# Designing a minibinder against a Streptomyces MarR regulator

A phenylalanine on one of the target's helices marks this site, with alanine, threonine and valine beside it and several arginines around the edge. The target is a MarR-family DNA-binding transcriptional regulator from Streptomyces.

Target sequence: MRSSQSQLPIPGDPAEADAQAAEAIRSFAPDADIDAMLMIFGLVRAAERLQQDFEVSVQRPAGLTWASFRALFAVKTVGELTPLQLARLTNVSQASVSAVLNTLERKGLIQRSRSDKDGRSVTIQLTDYGHDVVGELFARNNAREAEWARALTARERGTLVRLLRKIRRHEVSTITDATRVVNGDVGTP

Starting binder, 67 residues: SDERLDFEVYPDEDADRVPRLSVEKGDDSYTFTATDKNGELILSNTKKKDADEDLPAAAFLFEMLFF

Structure prediction before any mutation:
Amino acid sequence: MRSSQSQLPIPGDPAEADAQAAEAIRSFAPDADIDAMLMIFGLVRAAERLQQDFEVSVQRPAGLTWASFRALFAVKTVGELTPLQLARLTNVSQASVSAVLNTLERKGLIQRSRSDKDGRSVTIQLTDYGHDVVGELFARNNAREAEWARALTARERGTLVRLLRKIRRHEVSTITDATRVVNGDVGTP
Amino acid sequence: SDERLDFEVYPDEDADRVPRLSVEKGDDSYTFTATDKNGELILSNTKKKDADEDLPAAAFLFEMLFF
């Protein structure tokens, strides 16, 4: 009779840990695609770490949410926008955009003005103070990006960007209509 | 071309489904154009360029909005 003995040492080498995990998983799921699992799990966990770090290190000290940061970035990049254009560009509801813009206006970062082009819509533009704040935020955000990027060589960074673009463009099979409510309806006019 | 950059944020082999972005250089401005995955125009904005902004930088920042 065999006793429970699968008390493998915790490996220090990530590749050895992956191999041990693969062996354990195959014992109860012999057809599992372990490489795919490790790829997806690793990507998701890395993204979670990055998002948390940027929130703590960049966004929160600036008194901004992610949505506010994206809105400022959009207006800086393309110039004046209507709230509708901003919602479509950032794929966010008009209600959420309105709340973000009210906050940014209270902080003196944006201003609203009437559009000359259609006479009735309001456009959003950065104030002079908003331009200065966005510039500082870009620099702080980029400095933090550079800190994280030091984990990789220049060649590895280039490869990762290419691979991430491949993943982002990859199209997967549509799940059943009963569970499909989530993706396609948001941001589609 | 050094006057215009066209690019796709989520390219795939079925081009009629991919959001498309364009940045075109004017005399002292950049024109940003985006269409959604159904081909409908999201925006066409012309902005006076910042003092140290060049066309590749403007295009890069525009692409980053979709991260």

All structures here are computed, and every verdict on binding comes from a prediction about the interface, not from a measurement.

At the start, the binder's helix lies against target Phe73, Ala74, Thr77 and Val78. Its fourth strand runs past target Val78, Gln85 and Arg88, and a loop carrying binder Tyr10 reaches target Arg168. Each mutant is built on, and compared with, the best design so far, called the reference. All substitutions are in the binder.

## Lysine 47 to arginine, leucine 61 to alanine, phenylalanine 66 to valine

This mutant is predicted to improve binding and becomes the reference. On the fourth strand, Arg47 keeps lysine's hydrogen bond to the target backbone at Thr77 but drops the one at Lys76. In the helix, Ala61 gives up target Phe73. The smaller Val66 still meets target Leu89, which binder Phe62 now reaches too. Less bulk may let the helix settle better, though no single substitution can be credited.

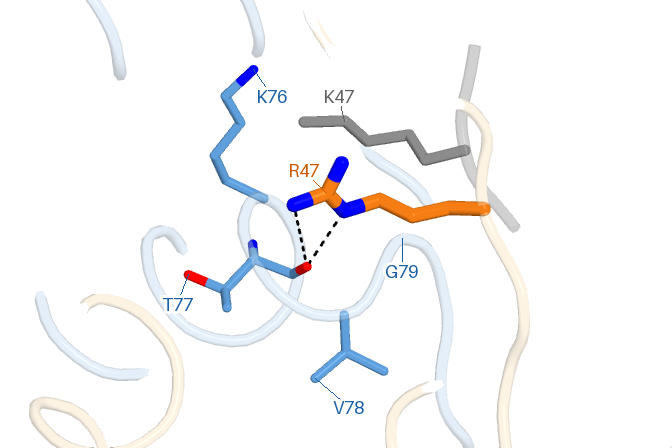
Lysine 47 to arginine beside target Lys76 to Gly79, with the old side chain gray, the new one orange and target residues blue. These views use one predicted model apiece and draw its polar contacts as dashes; only those that persist from model to model count as bonds in the text.

## Aspartate 2 to lysine, arginine 47 to lysine, valine 66 to phenylalanine

These substitutions are expected to hurt. Position 2 makes no lasting contact either way, and Lys47 regains the backbone of target Lys76. Phe66 rests on target Leu89, but binder Leu43 and Phe62 lose that residue, perhaps crowded out by the ring. The salt bridge from binder Asp36 to target Arg88 also goes.

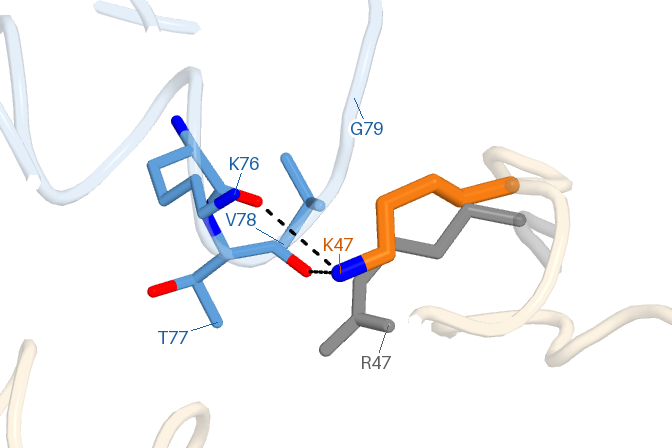
Arginine 47 to lysine beside target Lys76, Thr77, Val78 and Gly79.

## Serine 1 to threonine, aspartate 36 to arginine, serine 44 to glutamate

The mutant comes out far behind in the prediction and cannot be placed reliably on the target. In the reference, loop residue Asp36 pairs with target Arg88, Ser44 grazes target Lys117, and Ser1 is free. Turning a salt bridge into a meeting of two arginines is a plausible cause, but is not tested alone.

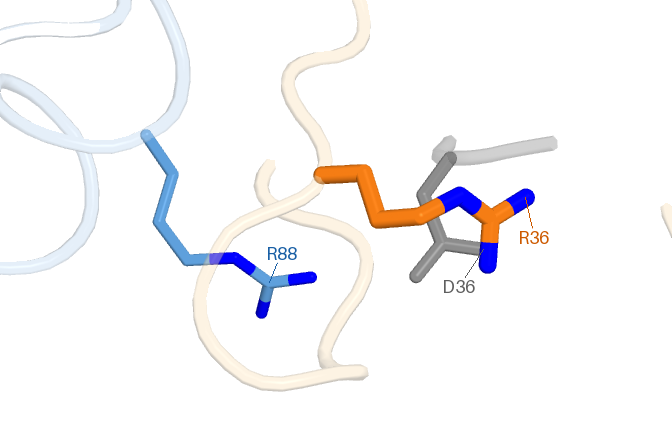
Aspartate 36 to arginine near target Arg88, with the mutant laid onto the reference pose.

## Aspartate 12 to glutamine, glutamate 63 to aspartate

The pair is expected to enhance affinity, and both are carried forward. Loop position 12 has no stable partner before or after, while Asp63 in the helix just begins to brush target Arg168. Binder Leu43 gains target Leu81, and binder Arg17 loosens from target Asn91. These small changes do not clearly explain the gain.

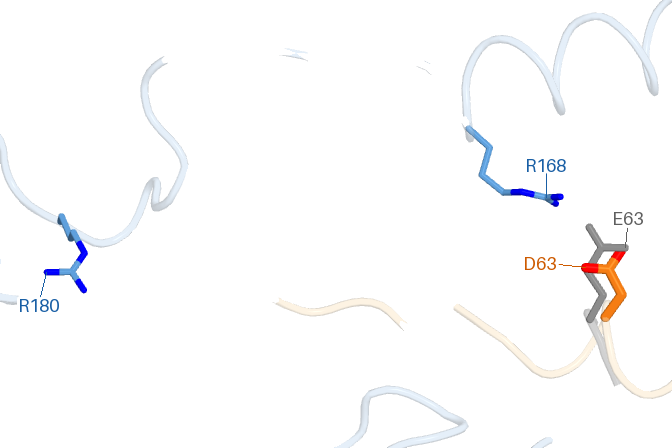
Glutamate 63 to aspartate with target Arg168 and Arg180.

## Glutamate 8 to arginine, arginine 47 to lysine, phenylalanine 67 to leucine

Together these are predicted to impair binding severely. On the first strand, position 8 trades a backbone hydrogen bond to target Arg169 for a salt bridge with target Glu171, and binder Val9, Tyr10 and Pro11 lose contacts with target Arg168 and Arg169. The terminal Leu67 keeps target Trp66 but loses Arg70. Lys47 recovers its bond to target Lys76, yet the added polar contacts apparently cannot repay those losses.

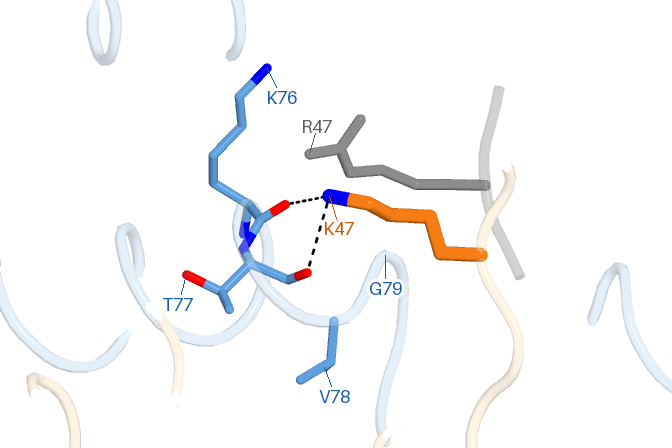
Arginine 47 to lysine against the target stretch from Lys76 to Gly79.

## Phenylalanine 32 to leucine, leucine 65 to aspartate

This combination is predicted to be very harmful, and no trustworthy pose emerges. In the reference, Phe32 on the third strand covers target Thr77 and Val78, while helix residue Leu65 nestles among target Phe73, Ala74, Thr77 and Leu89. Burying a carboxylate in that largely nonpolar patch is probably costly.

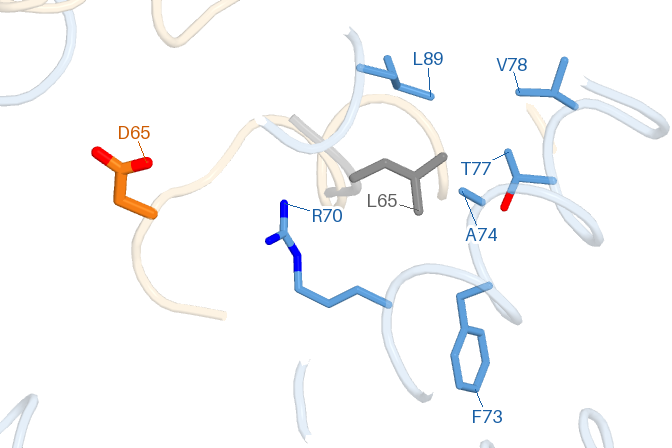
Leucine 65 to aspartate, laid onto the reference pose, among target Phe73, Ala74, Thr77 and Leu89.

## Alanine 61 to valine, leucine 65 to phenylalanine

Enlarging both helix residues is expected to reduce affinity sharply. Val61 only skims target Thr77 and Phe138. Phe65 lies against target Phe69 and Phe73, abandoning Ala74, Thr77, Leu89 and a backbone hydrogen bond to Arg70. Binder Val9 and Tyr10 also release target Arg168. The ring may be too large for the space leucine fills.

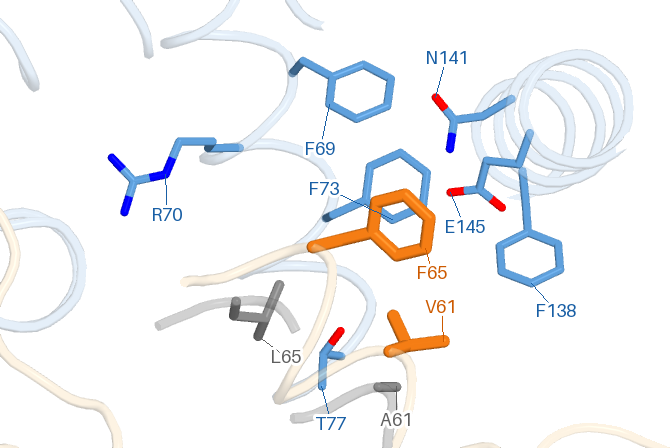
Leucine 65 to phenylalanine and alanine 61 to valine near target Phe69, Phe73, Thr77 and Phe138.

## Tyrosine 10 to glutamate, serine 44 to aspartate

In the prediction, this mutant falls far behind. Glu10 still lies against target Arg168 but forms no salt bridge, and its neighbors Val9 and Pro11 lose their hold on target Arg168, Arg169 and Glu171. On the fourth strand, Asp44 loses the backbone hydrogen bond that serine makes to target Lys117. Placing acids near basic residues does not seem to be enough.

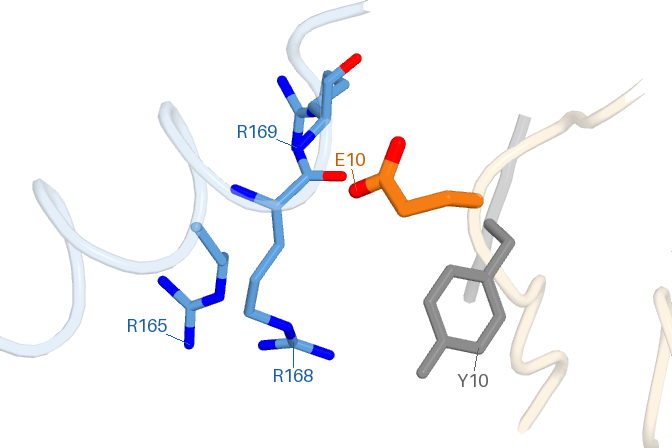
Tyrosine 10 to glutamate with target Arg165, Arg168 and Arg169.

## Glutamate 8 to phenylalanine, asparagine 45 to glycine

These two are expected to hurt badly. Phe8 loses the backbone hydrogen bond to target Arg169, and binder Val9 loses its own to Arg168. Asn45 rests on target Val78 and bonds to its backbone, whereas glycine hardly reaches it. Glycine may also loosen the fourth strand.

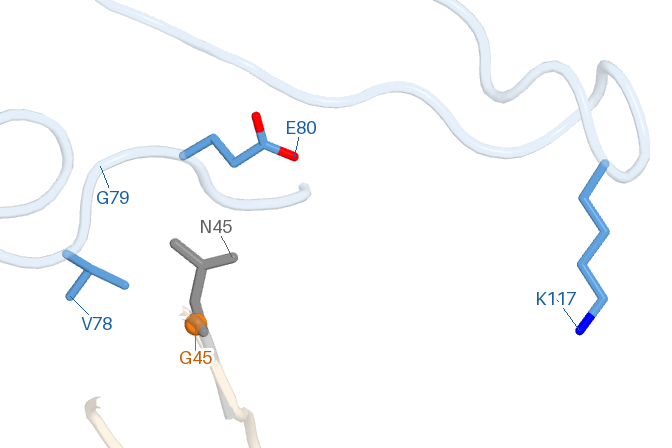
Asparagine 45 to glycine beside target Val78, Gly79 and Glu80.

## Phenylalanine 32 to methionine, leucine 65 to proline

The mutant is predicted to impair binding greatly, and its placement is uncertain. Both original side chains sit on the patch around target Thr77. Proline lacks a backbone amide hydrogen and may distort the end of the binder helix, while methionine gives up the flat ring at 32. Either could be responsible.

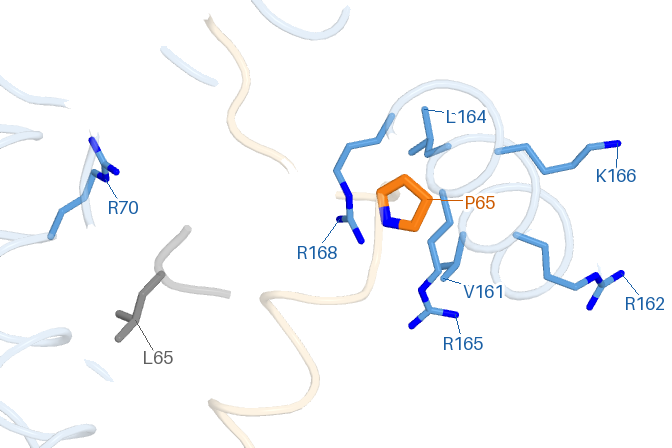
Leucine 65 to proline, laid onto the reference pose, with target Arg70, Arg165 and Arg168.

## Arginine 17 to alanine, phenylalanine 32 to tryptophan

This pair is expected to reduce affinity substantially. Loop position 17 stays at the fringe of target Asn91. Trp32 keeps target Thr77 and Val78 and adds a hydrogen bond to the Thr77 backbone. However, the binder shifts, and its residues 9 to 11 lose contacts with target Arg168 and Arg169. Accommodating the larger ring may cost contacts elsewhere.

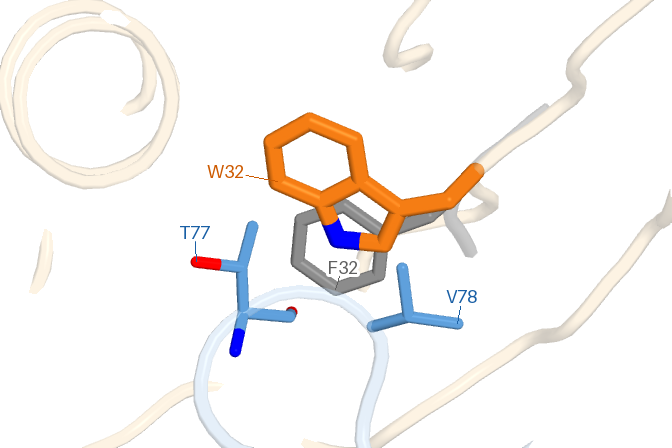
Phenylalanine 32 to tryptophan against target Thr77 and Val78.

## Tyrosine 10 to phenylalanine, proline 11 to glutamate

The prediction puts this mutant far behind. Tyr10 leans on target Arg168 and Pro11 on target Arg169 and Glu171, but neither replacement holds a contact, and binder Val9 loses its hydrogen bond. The missing hydroxyl, the loss of proline's rigidity or repulsion from target Glu171 could each unseat the loop.

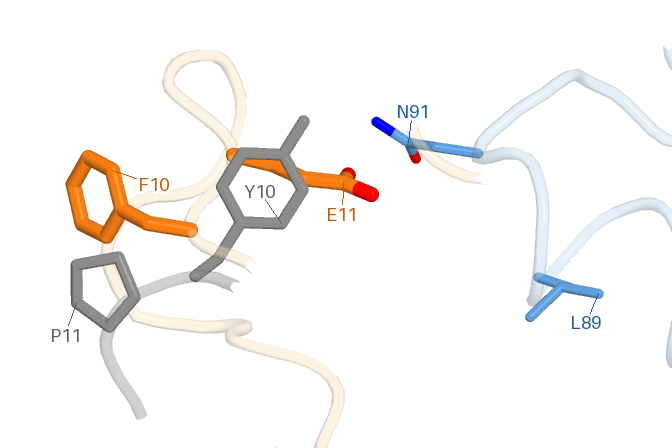
Proline 11 to glutamate and tyrosine 10 to phenylalanine, with the old binder laid onto the new pose, near target Leu89 and Asn91.

## Phenylalanine 60 to methionine, leucine 65 to valine

These helix substitutions are predicted to be helpful, giving a new reference. Position 60 has no lasting target contact in either form. Val65 touches less than leucine does, keeping target Phe73 and Ala74. Meanwhile binder Asp63 gains a salt bridge with target Arg168, and binder Phe67 meets target Thr90 and forms a backbone-to-backbone hydrogen bond with Leu89. The shorter side chain may let the binder's tail seat more closely, though Met60 could contribute.

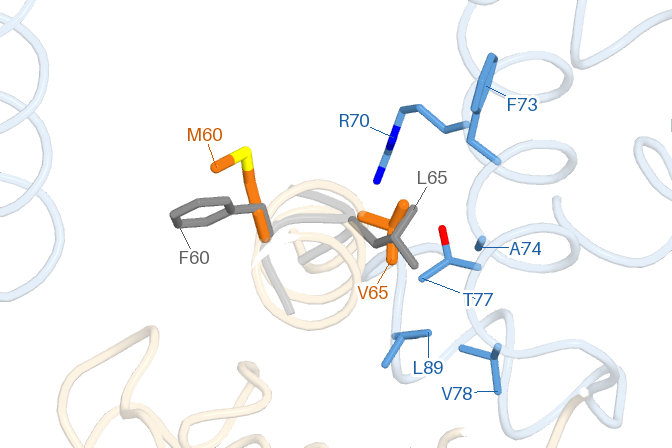
Leucine 65 to valine and phenylalanine 60 to methionine with target Arg70, Phe73, Ala74 and Leu89.

## Tyrosine 10 to lysine, alanine 61 to lysine

The two lysines are expected to hurt considerably. Lys61 reaches target Phe73 and Thr77, but brings a charge to a mostly nonpolar surface. Lys10 scarcely meets target Arg168, which may repel it. Binder Val9 loses its hydrogen bond, Pro11 leaves target Arg169, and Phe67 leaves target Trp66.

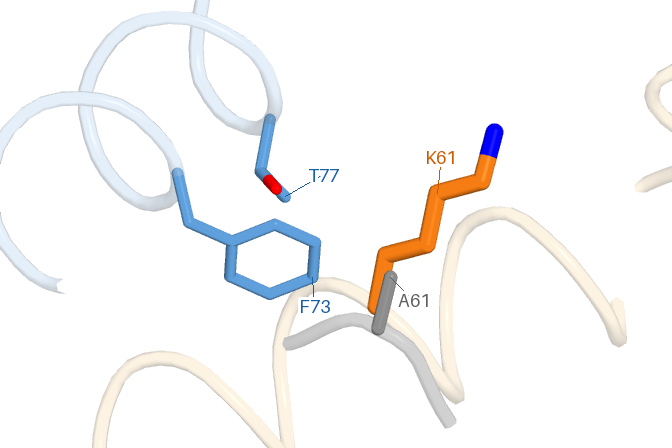
Alanine 61 to lysine beside target Phe73 and Thr77.

## Glutamate 8 to glutamine, isoleucine 42 to valine

This mutant is predicted to be harmless but no better, so the reference stands. Gln8 brushes target Arg169 as glutamate now does. On the fourth strand, Val42 preserves both the backbone hydrogen bond to target Gln85 and the contact with Arg88, suggesting that isoleucine's extra carbon is dispensable.

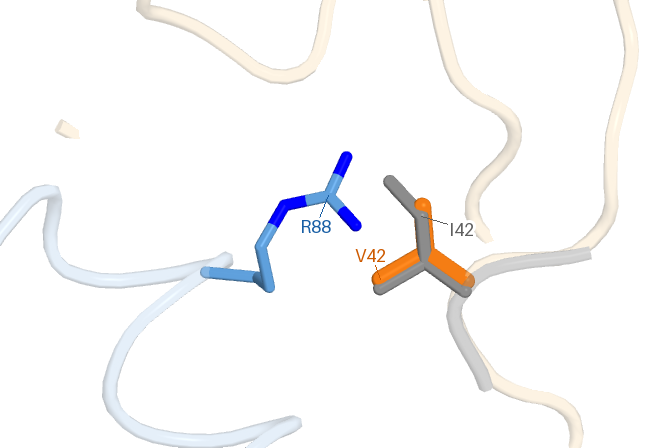
Isoleucine 42 to valine against target Arg88.

## Alanine 15 to proline, isoleucine 42 to valine

The pair comes out about level in the prediction and is not kept. Val42 again reproduces isoleucine's contacts. Position 15 has no regular partner on the target, and its loop appears to accept proline.

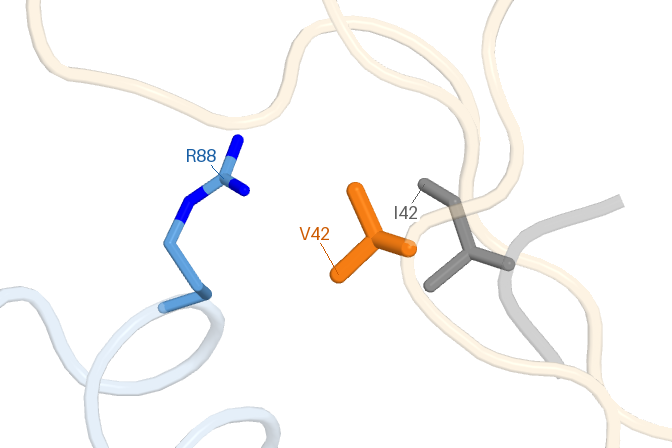
Isoleucine 42 to valine, with target Arg88 alongside.

## Tyrosine 10 to glutamate, phenylalanine 32 to valine, valine 66 to arginine

These three are predicted to impair binding heavily. The binder adopts a different pose, in which Glu10 loses target Arg168 and Val32 keeps target Val78 but not Thr77. Position 66 swaps a light touch on target Leu89 for one on Arg70. Weakening separate parts of the interface at once probably lets the binder move.

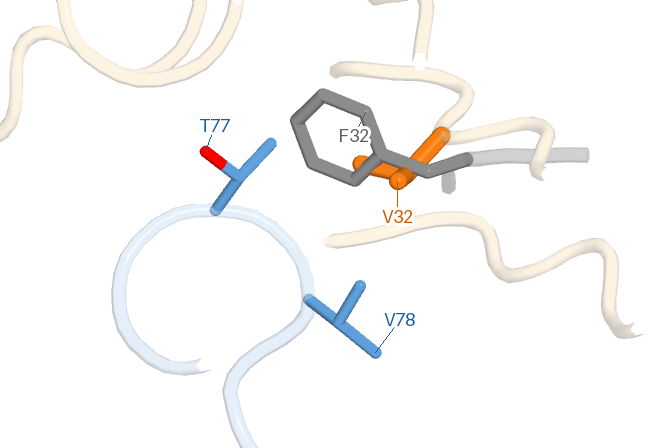
Phenylalanine 32 to valine with target Thr77 and Val78.

## Proline 11 to tryptophan, phenylalanine 62 to aspartate, valine 65 to methionine

This set is expected to reduce affinity greatly. The pose shifts, with Trp11 losing target Arg169 and Glu171, and Met65 losing target Phe73 and Ala74. Helix residue Phe62 spans target Thr77, Val78 and Leu89, whereas aspartate merely grazes Arg169. Replacing that central ring with a charge is a likely contributor.

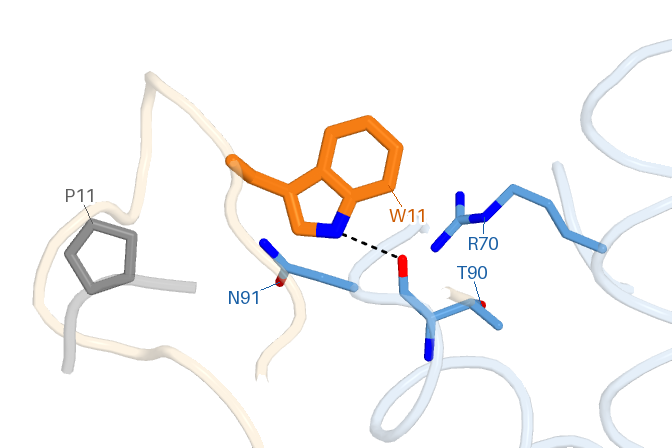
Proline 11 to tryptophan, with the old binder laid onto the new pose, near target Arg70, Thr90 and Asn91.

## The final design

The best design is the reference that introduces phenylalanine 60 to methionine and leucine 65 to valine. It also carries Gln12, Arg47, Ala61, Asp63 and Val66. It comes out far ahead of the start in the prediction, with a confidently modelled interface.

Final sequence: SDERLDFEVYPQEDADRVPRLSVEKGDDSYTFTATDKNGELILSNTRKKDADEDLPAAAMAFDMVVF

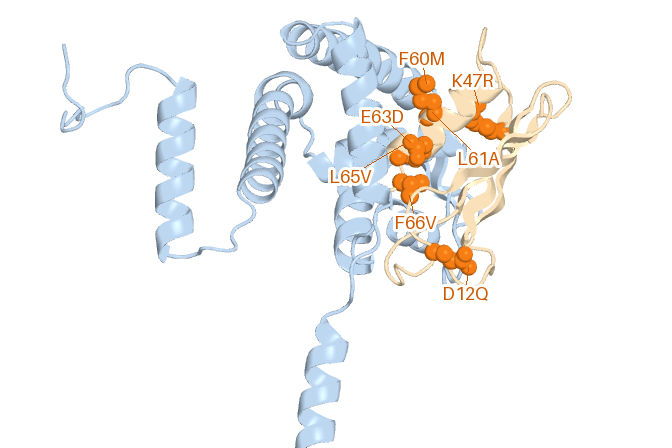
The final complex, with the target pale blue, the binder pale orange and side chains that differ from the start as orange spheres.

## What this target wants

The predictions favor a closely fitted nonpolar center. Binder Phe32 and Phe62 cover target Thr77 and Val78, and a compact aliphatic residue at 65 meets target Phe73 and Ala74. Small side chains at binder 61 and 66 accompany a predicted gain, and binder Phe67 lies against target Trp66, Arg70 and Thr90.

At the edge, they favor binder Asn45 and Arg47 bonding to the target backbone, and binder Asp50 and Asp63 pairing with target Lys76 and Arg168. Isoleucine and valine serve about equally at binder 42. The binder's Val9, Tyr10 and Pro11 are worth preserving, since their hold on target Arg168 and Arg169 weakens in many of the poorest mutants.

The predictions disfavor charges at binder 10, 11, 61, 62 and 65, arginine at 36, glycine at 45, phenylalanine or proline at 65, and replacing Phe32. Every mutant combines substitutions, so these preferences for individual positions remain inferences.